User: The target is a DUF971 family protein from Candidatus Kryptonia.

Target sequence: MLCPTKIERVNDKLKFTWNDGYESVLSLKFLRDNCPCAVCSAERDESSLIKLPVSGQYEIKEINLVGNYGIQITWGDGHNTGIYDFEYLRNLKEE

Starting nanobody, numbered sequentially: QVQLVESGGGLVQAGDSLRLSCAASGRTSNILTMGWFRQAPGKERERVASIIWLPDSTDYADSVKGRFTISRDNAKRTLYLQMNTLKPEDTAVYYCAAYEILSTDYWGQGTQVTVSS

Backbone model:
Amino acid sequence: MLCPTKIERVNDKLKFTWNDGYESVLSLKFLRDNCPCAVCSAERDESSLIKLPVSGQYEIKEINLVGNYGIQITWGDGHNTGIYDFEYLRNLKEE
Amino acid sequence: QVQLVESGGGLVQAGDSLRLSCAASGRTSNILTMGWFRQAPGKERERVASIIWLPDSTDYADSVKGRFTISRDNAKRTLYLQMNTLKPEDTAVYYCAAYEILSTDYWGQGTQVTVSS
Repeated sequence: MLCPTKIERVNDKLKFTWNDGYESVLSLKFLRDNCPCAVCSAERDESSLIKLPVSGQYEIKEINLVGNYGIQITWGDGHNTGIYDFEYLRNLKEE
Repeated sequence: QVQLVESGGGLVQAGDSLRLSCAASGRTSNILTMGWFRQAPGKERERVASIIWLPDSTDYADSVKGRFTISRDNAKRTLYLQMNTLKPEDTAVYYCAAYEILSTDYWGQGTQVTVSS
């Protein structure tokens, strides 16, 4: 089963080292823009919505392990409803 | 913050068994991996065994495979190293280590294991 052995903060990115030796780096902005919670998913689908910037929305306040399968990120704006499971994180690709 | 305290070291004869314990205290909810390391006099510290917190995936140095077993008891927040068929080259200070996400490693004080021929 693939899971991370390290999760590190590097500037405005998170670096994941996986138990198969793979490494992935995802920016905080990308992680927030791809929050998997239902509200964030619905907002990404709404082309008519105008979204104002929220202070701290791309900053990490806290990260916690969730069971044996993922992480919960608490963002600087208080948003914390997304559970990023490890399968999801492994398959995320940022260009 | 996490604190780690090793115990169970001592002086034994070659062929004997010994079980090390590492008691963890403080906030352990974000510990991703734990492991045992050892350092003999004049040598670099080396990894002996490691375990990913979940799903309990284990890994061992070649020199101890088949002789040492890492395990843990989540209820007691304790990591174990069962060392069987000990050899004089296993003589070292043994350290417990833990990695917390977004942080650095935490280390215990170490416990001496001495194996006489």

All structures and effects discussed here are computed predictions, not measurements.

Does the I52V candidate gain or lose predicted affinity compared with the starting design?

Expert: It gains predicted affinity and becomes the incumbent. In CDR2, valine keeps isoleucine's contacts with target Cys3 and Thr5. The binder's Thr33 now hydrogen-bonds to the target's Thr5 backbone, and its Ser57 to target Asn19, so the smaller side chain may let its neighbours settle closer.

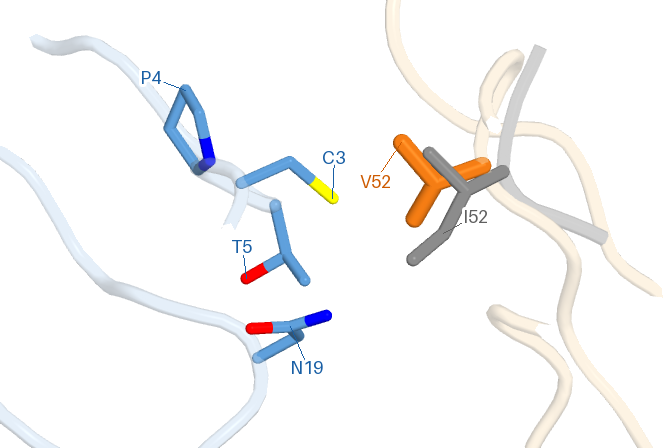
I52V near target Cys3, Thr5 and Asn19, with the old side chain gray, the new one orange and target residues blue. Only one of the repeated predictions is pictured each time, with dashes for its possible hydrogen bonds; the description keeps to bonds found in a majority of the models.

User: Is Y99W predicted to bind less or more avidly than the incumbent?

Expert: Less avidly, in the model. Tyr99 in CDR3 lies against target Lys6 and hydrogen-bonds to the backbone of target Ile7. Tryptophan keeps the first contact but loses the bond, and binder Leu32 leaves target Leu65. The larger ring probably fits poorly.

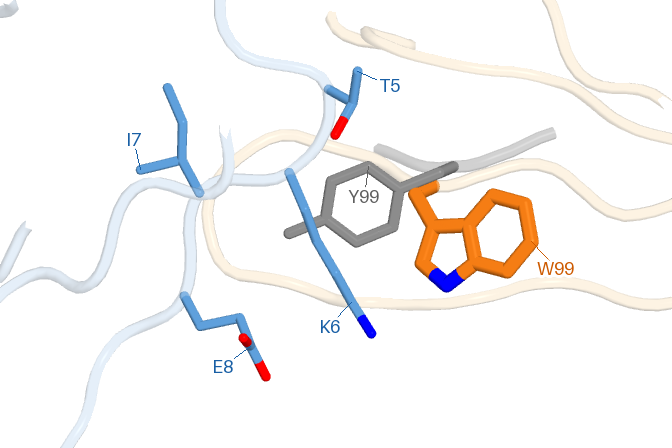
Y99W beside target Lys6 and Ile7.

User: Consider V52I + P55T + Y99D. Does it raise, lower or preserve predicted binding?

Expert: It raises predicted binding, and all three substitutions carry forward. Asp99 trades tyrosine's hydrogen bond for a salt bridge with target Lys6. Thr55 rests on target Met1, whereas proline only grazed target Asn68, and binder Leu54 gains target Leu65 and Phe86. With Ile52 restored, its Cys3 contact and the two recently gained hydrogen bonds disappear. No single substitution can take the credit.

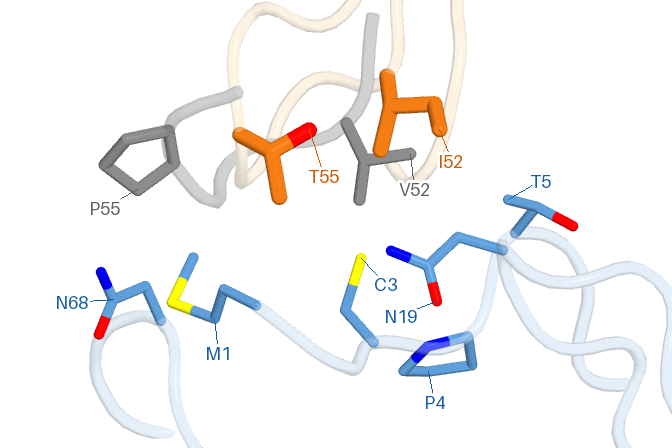
V52I + P55T near target Met1, Cys3, Thr5 and Asn68.

User: Does D105W gain or lose predicted affinity?

Expert: Neither; predicted affinity is about the same, and the incumbent stays. Asp105 in CDR3 also forms a salt bridge with target Lys6, which tryptophan merely brushes. That bridge seems dispensable, perhaps because binder Asp99 still pairs with the lysine.

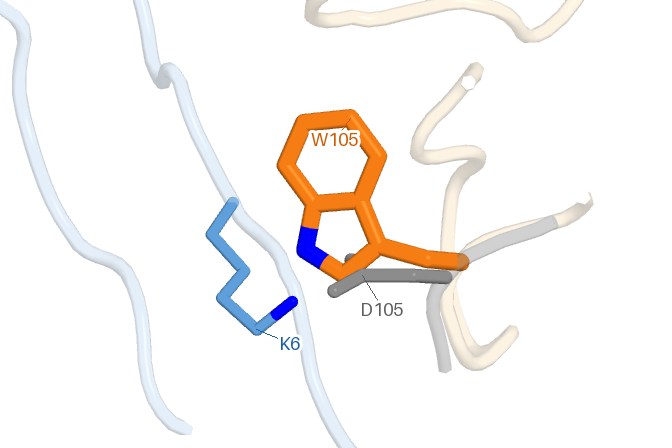
D105W beside target Lys6.

User: Should N30L bind less or more avidly?

Expert: Less avidly, by prediction. Asn30 in CDR1 hydrogen-bonds to target Asn64 and to the backbone of target Ile63 and Leu65. Leucine is similar in size but has no amide to pair with this strand, and hardly reaches it.

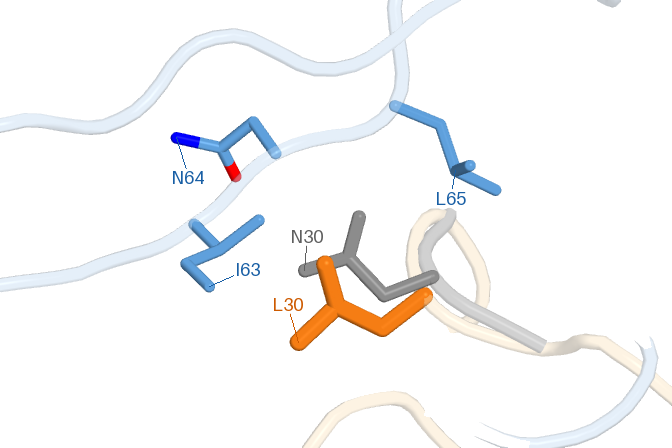
N30L beside target Ile63, Asn64 and Leu65.

User: Consider L32F + T33I + L54A. What happens to predicted binding?

Expert: Predicted binding falls sharply. In the incumbent, Leu32 sits against target Thr5, Lys6, Ile7 and Leu65, Thr33 against target Thr5, and Leu54 against target Cys3, Leu65, Asn68 and Phe86. The candidate cannot be placed reliably on the target, so its contacts are unknown. Crowding in CDR1 and a gap under CDR2 are both plausible, but cannot be separated.

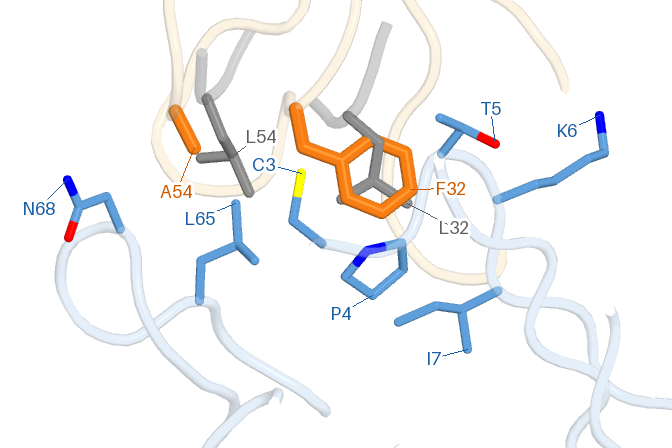
L32F + L54A near target Cys3, Thr5, Ile7, Leu65 and Asn68.

User: Does R27F gain or lose predicted affinity?

Expert: It loses predicted affinity. Arg27 in CDR1 makes a salt bridge with target Glu62 and a hydrogen bond with target Asn64. Phenylalanine can make neither and finds no lasting contact, suggesting that this spot needs a polar, positive partner.

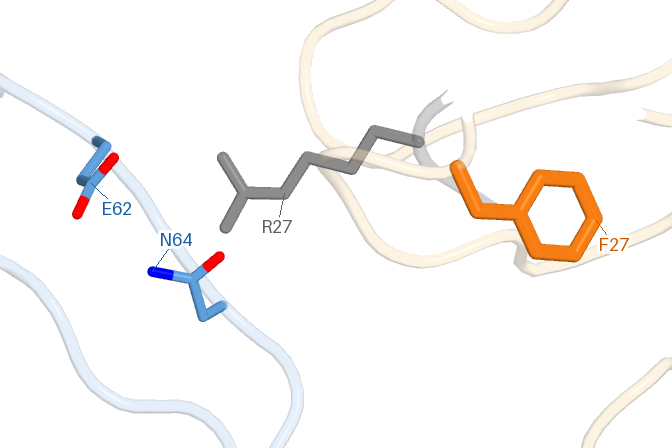
R27F beside target Glu62 and Asn64.

User: Is L32V expected to bind less or more avidly?

Expert: Less avidly, in the model. Valine keeps target Thr5 and Leu65 but no longer reaches Lys6 or Ile7. The binder's Thr33 and Ile52 also lose target Thr5, and its Ile101 loses target Ile63, despite gaining a backbone bond with target Ile7. Leucine's length appears to support the surrounding fit.

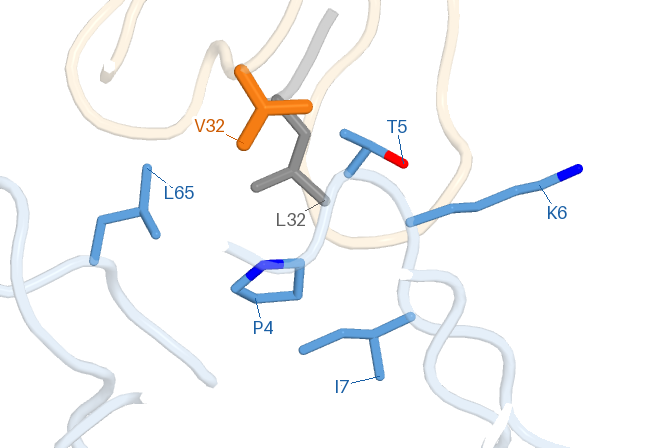
L32V among target Thr5, Lys6, Ile7 and Leu65.

User: Consider S29V. Does it raise, lower or preserve predicted binding?

Expert: It roughly preserves predicted binding, so serine stays. Ser29 in CDR1 only skims target Leu65, and valine skims both Asn64 and Leu65. Neither engages the target enough to matter much, it seems.

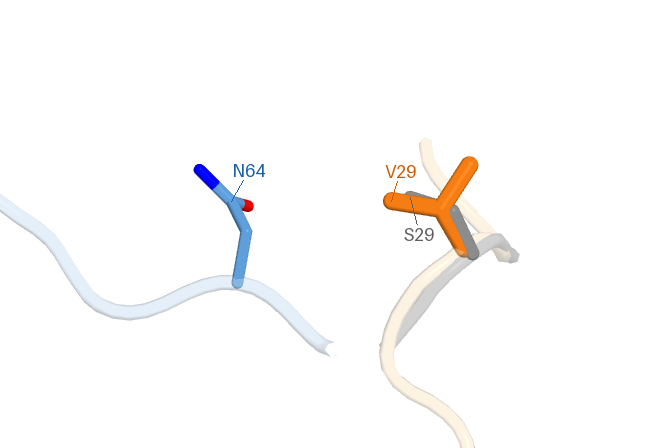
S29V near target Asn64.

User: Does T33P gain or lose predicted affinity?

Expert: It loses a great deal of predicted affinity. Thr33 rests against target Thr5, while proline scarcely meets it. That small change hardly explains so large a drop. Proline restricts the backbone and removes its amide hydrogen, which may disturb the end of CDR1.

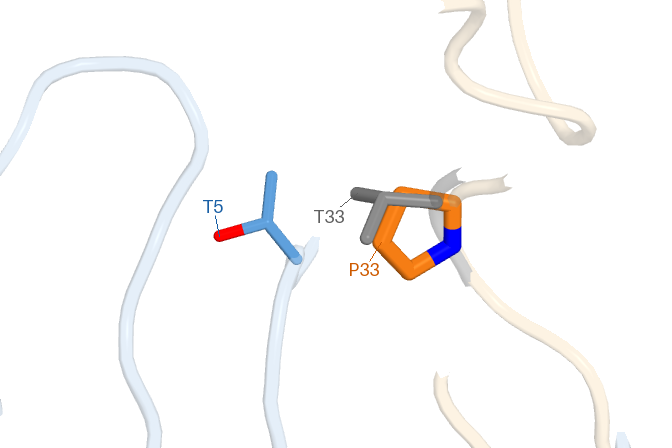
T33P beside target Thr5.

User: Should L54F bind less or more avidly?

Expert: Less avidly, by prediction. Phenylalanine touches the same target residues as leucine in CDR2: Cys3, Leu65, Asn68 and Phe86. The contacts therefore do not explain the loss, though a rigid ring may suit this largely hydrophobic patch less well.

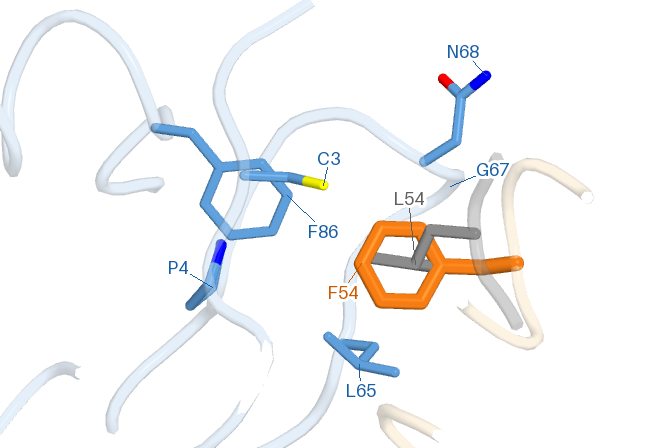
L54F among target Cys3, Leu65, Asn68 and Phe86.

User: Consider N30I. What does it do to predicted binding?

Expert: It lowers predicted binding. Like leucine, isoleucine gives up the hydrogen bonds to target Ile63, Asn64 and Leu65, and binder Leu102 also loses target Glu8. Both hydrophobic replacements point to the value of asparagine's amide.

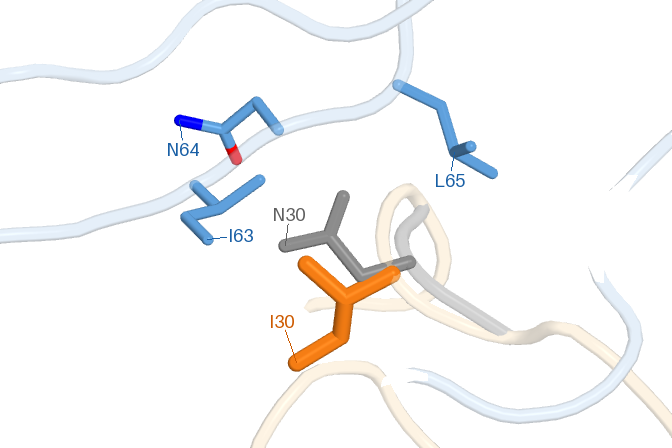
N30I beside target Ile63, Asn64 and Leu65.

User: Does W53V gain or lose predicted affinity?

Expert: It gains predicted affinity and becomes the incumbent. Trp53 in CDR2 touched target Gly67 in the starting design, but by now has no consistent contact, and neither does valine. Any benefit is presumably indirect, perhaps through the loop's shape.

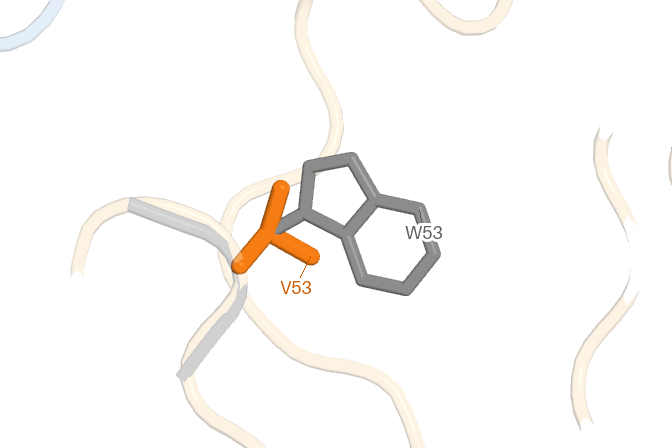
W53V, with no target residue close enough to draw.

User: Is T104G expected to bind less or more avidly?

Expert: More avidly, in the model, so it carries forward. Neither residue holds a contact with the target, and binder Leu102 actually stops nestling against target Ile7 and Arg9. The contacts leave the gain unexplained, although glycine might ease a bend in CDR3.

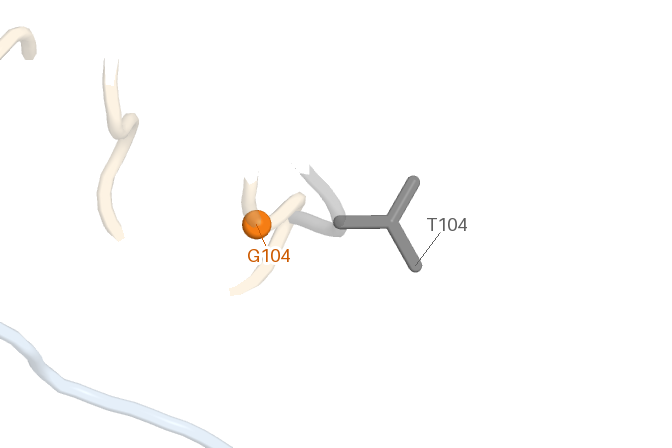
T104G, with no target residue near enough to show.

User: Consider L32Q. Does it raise, lower or preserve predicted binding?

Expert: It lowers predicted binding. Glutamine keeps target Lys6 and Ile7 and adds a hydrogen bond to the Ile7 backbone, but loses Thr5 and Leu65. The binder's Ser29 gains a bond to target Asn64, while its Asn30 loses its hydrogen bonds to that strand. CDR1 seems to shift, and the new bonds apparently do not compensate.

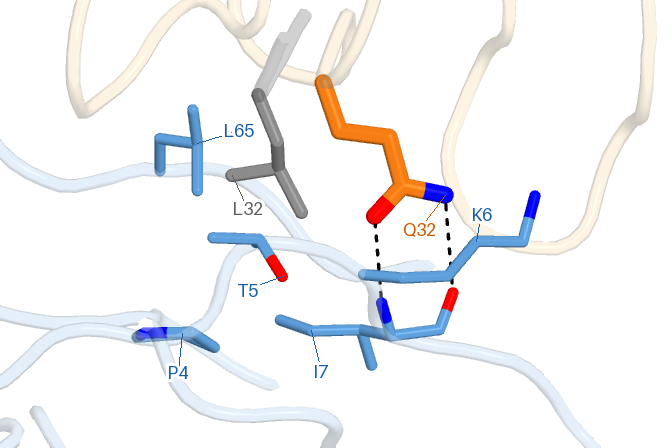
L32Q among target Thr5, Lys6, Ile7 and Leu65.

User: Does L102K gain or lose predicted affinity?

Expert: It loses predicted affinity. Leu102 in CDR3 makes a backbone-to-backbone hydrogen bond with target Ile7 and leans on target Glu8 and Ile63. Lysine keeps only the backbone bond and forms no salt bridge with Glu8. Hydrophobic contact seems more useful here than charge.

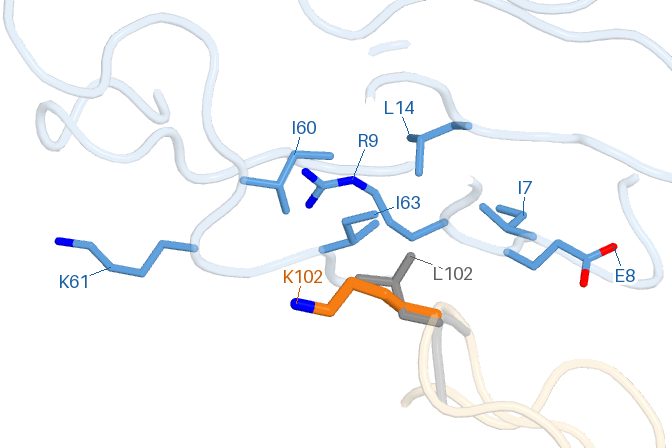
L102K near target Ile7, Glu8 and Ile63.

User: Should D99H + G104D + D105Y bind less or more avidly?

Expert: Less avidly, by prediction. Both salt bridges to target Lys6 vanish. His99 still lies against the lysine and bonds to the backbone of target Ile7, Tyr105 only grazes the lysine, and Asp104, like glycine, stays clear of the target. Losing the charge pairs may be responsible, but so may losing the glycine.

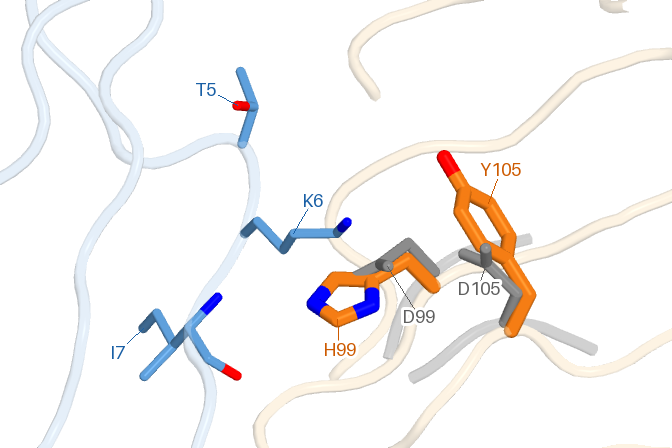
D99H + D105Y near target Thr5, Lys6 and Ile7.

User: Consider D105E. What happens to predicted binding?

Expert: Predicted binding is about the same, and aspartate stays. Glutamate keeps the charge but not the salt bridge, making only glancing contact with target Lys6. As with tryptophan at this position, the bridge looks optional while binder Asp99 is present.

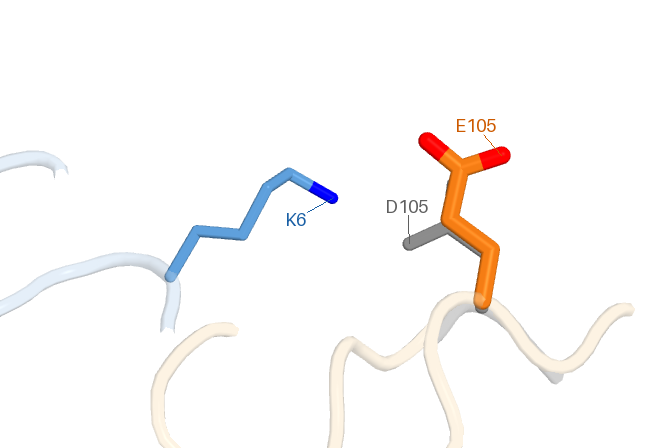
D105E beside target Lys6.

User: Does D99W gain or lose predicted affinity?

Expert: It loses predicted affinity. Tryptophan still lies against target Lys6 but cannot pair with its charge, and binder Asp105 loses its bridge too. Having now fared worse than both tyrosine and aspartate, tryptophan seems to lack the polar interaction each of them supplies.

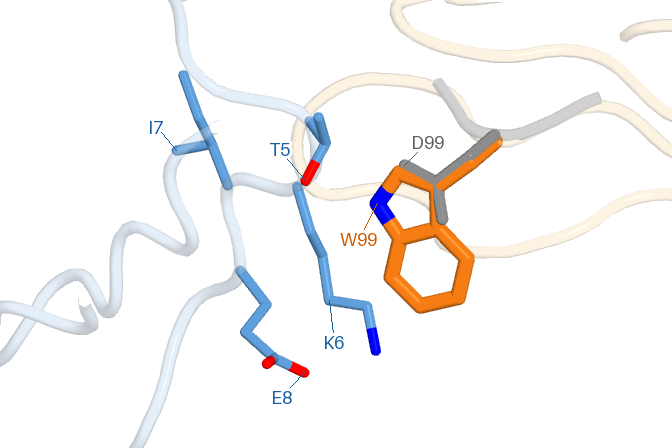
D99W beside target Lys6 and Ile7.

User: Which design is best overall, and what does this target want from a binder?

Expert: The best is the incumbent formed by T104G. It differs from the start by W53V + P55T + Y99D + T104G and is predicted to bind far better, with a confidently modelled interface.

Final sequence: QVQLVESGGGLVQAGDSLRLSCAASGRTSNILTMGWFRQAPGKERERVASIIVLTDSTDYADSVKGRFTISRDNAKRTLYLQMNTLKPEDTAVYYCAADEILSGDYWGQGTQVTVSS

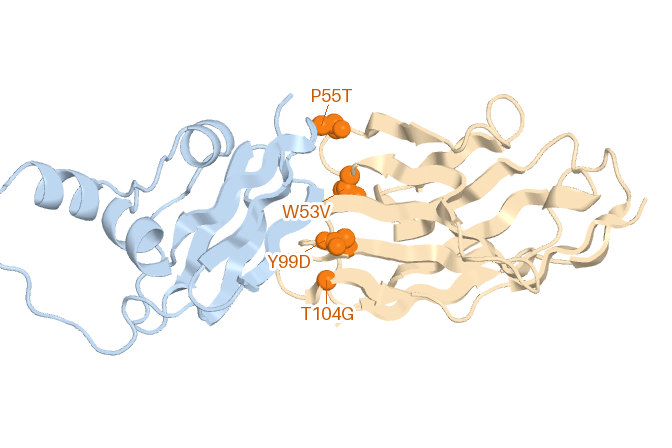
The final complex, with the target pale blue, the binder pale orange and side chains that differ from the start as orange spheres.

The predictions favor polar partners along the target strand from Glu62 to Leu65: the binder's Arg27 for charge pairing and its Asn30 for hydrogen bonds. They favor leucine at binder position 32, bridging target Thr5 through Ile7 and Leu65, at 54, against the patch around target Phe86, and at 102, beside target Ile63. Binder Ile101, never varied, adds hydrophobic contact with target Ile7, Ile63 and Leu65, while binder Thr33 and Ile52 cover target Thr5.

Target Lys6 appears best served by aspartate at binder position 99, although that arrived with other substitutions. Binder positions 29 and 105 tolerate the replacements tried, and smaller residues at 53 and 104 are favored without touching the target.

The predictions argue most strongly against proline at binder position 33 and the combination L32F + T33I + L54A. They also disfavor hydrophobic replacements at 27 and 30, a shorter or polar residue at 32, phenylalanine at 54, tryptophan at 99 and lysine at 102.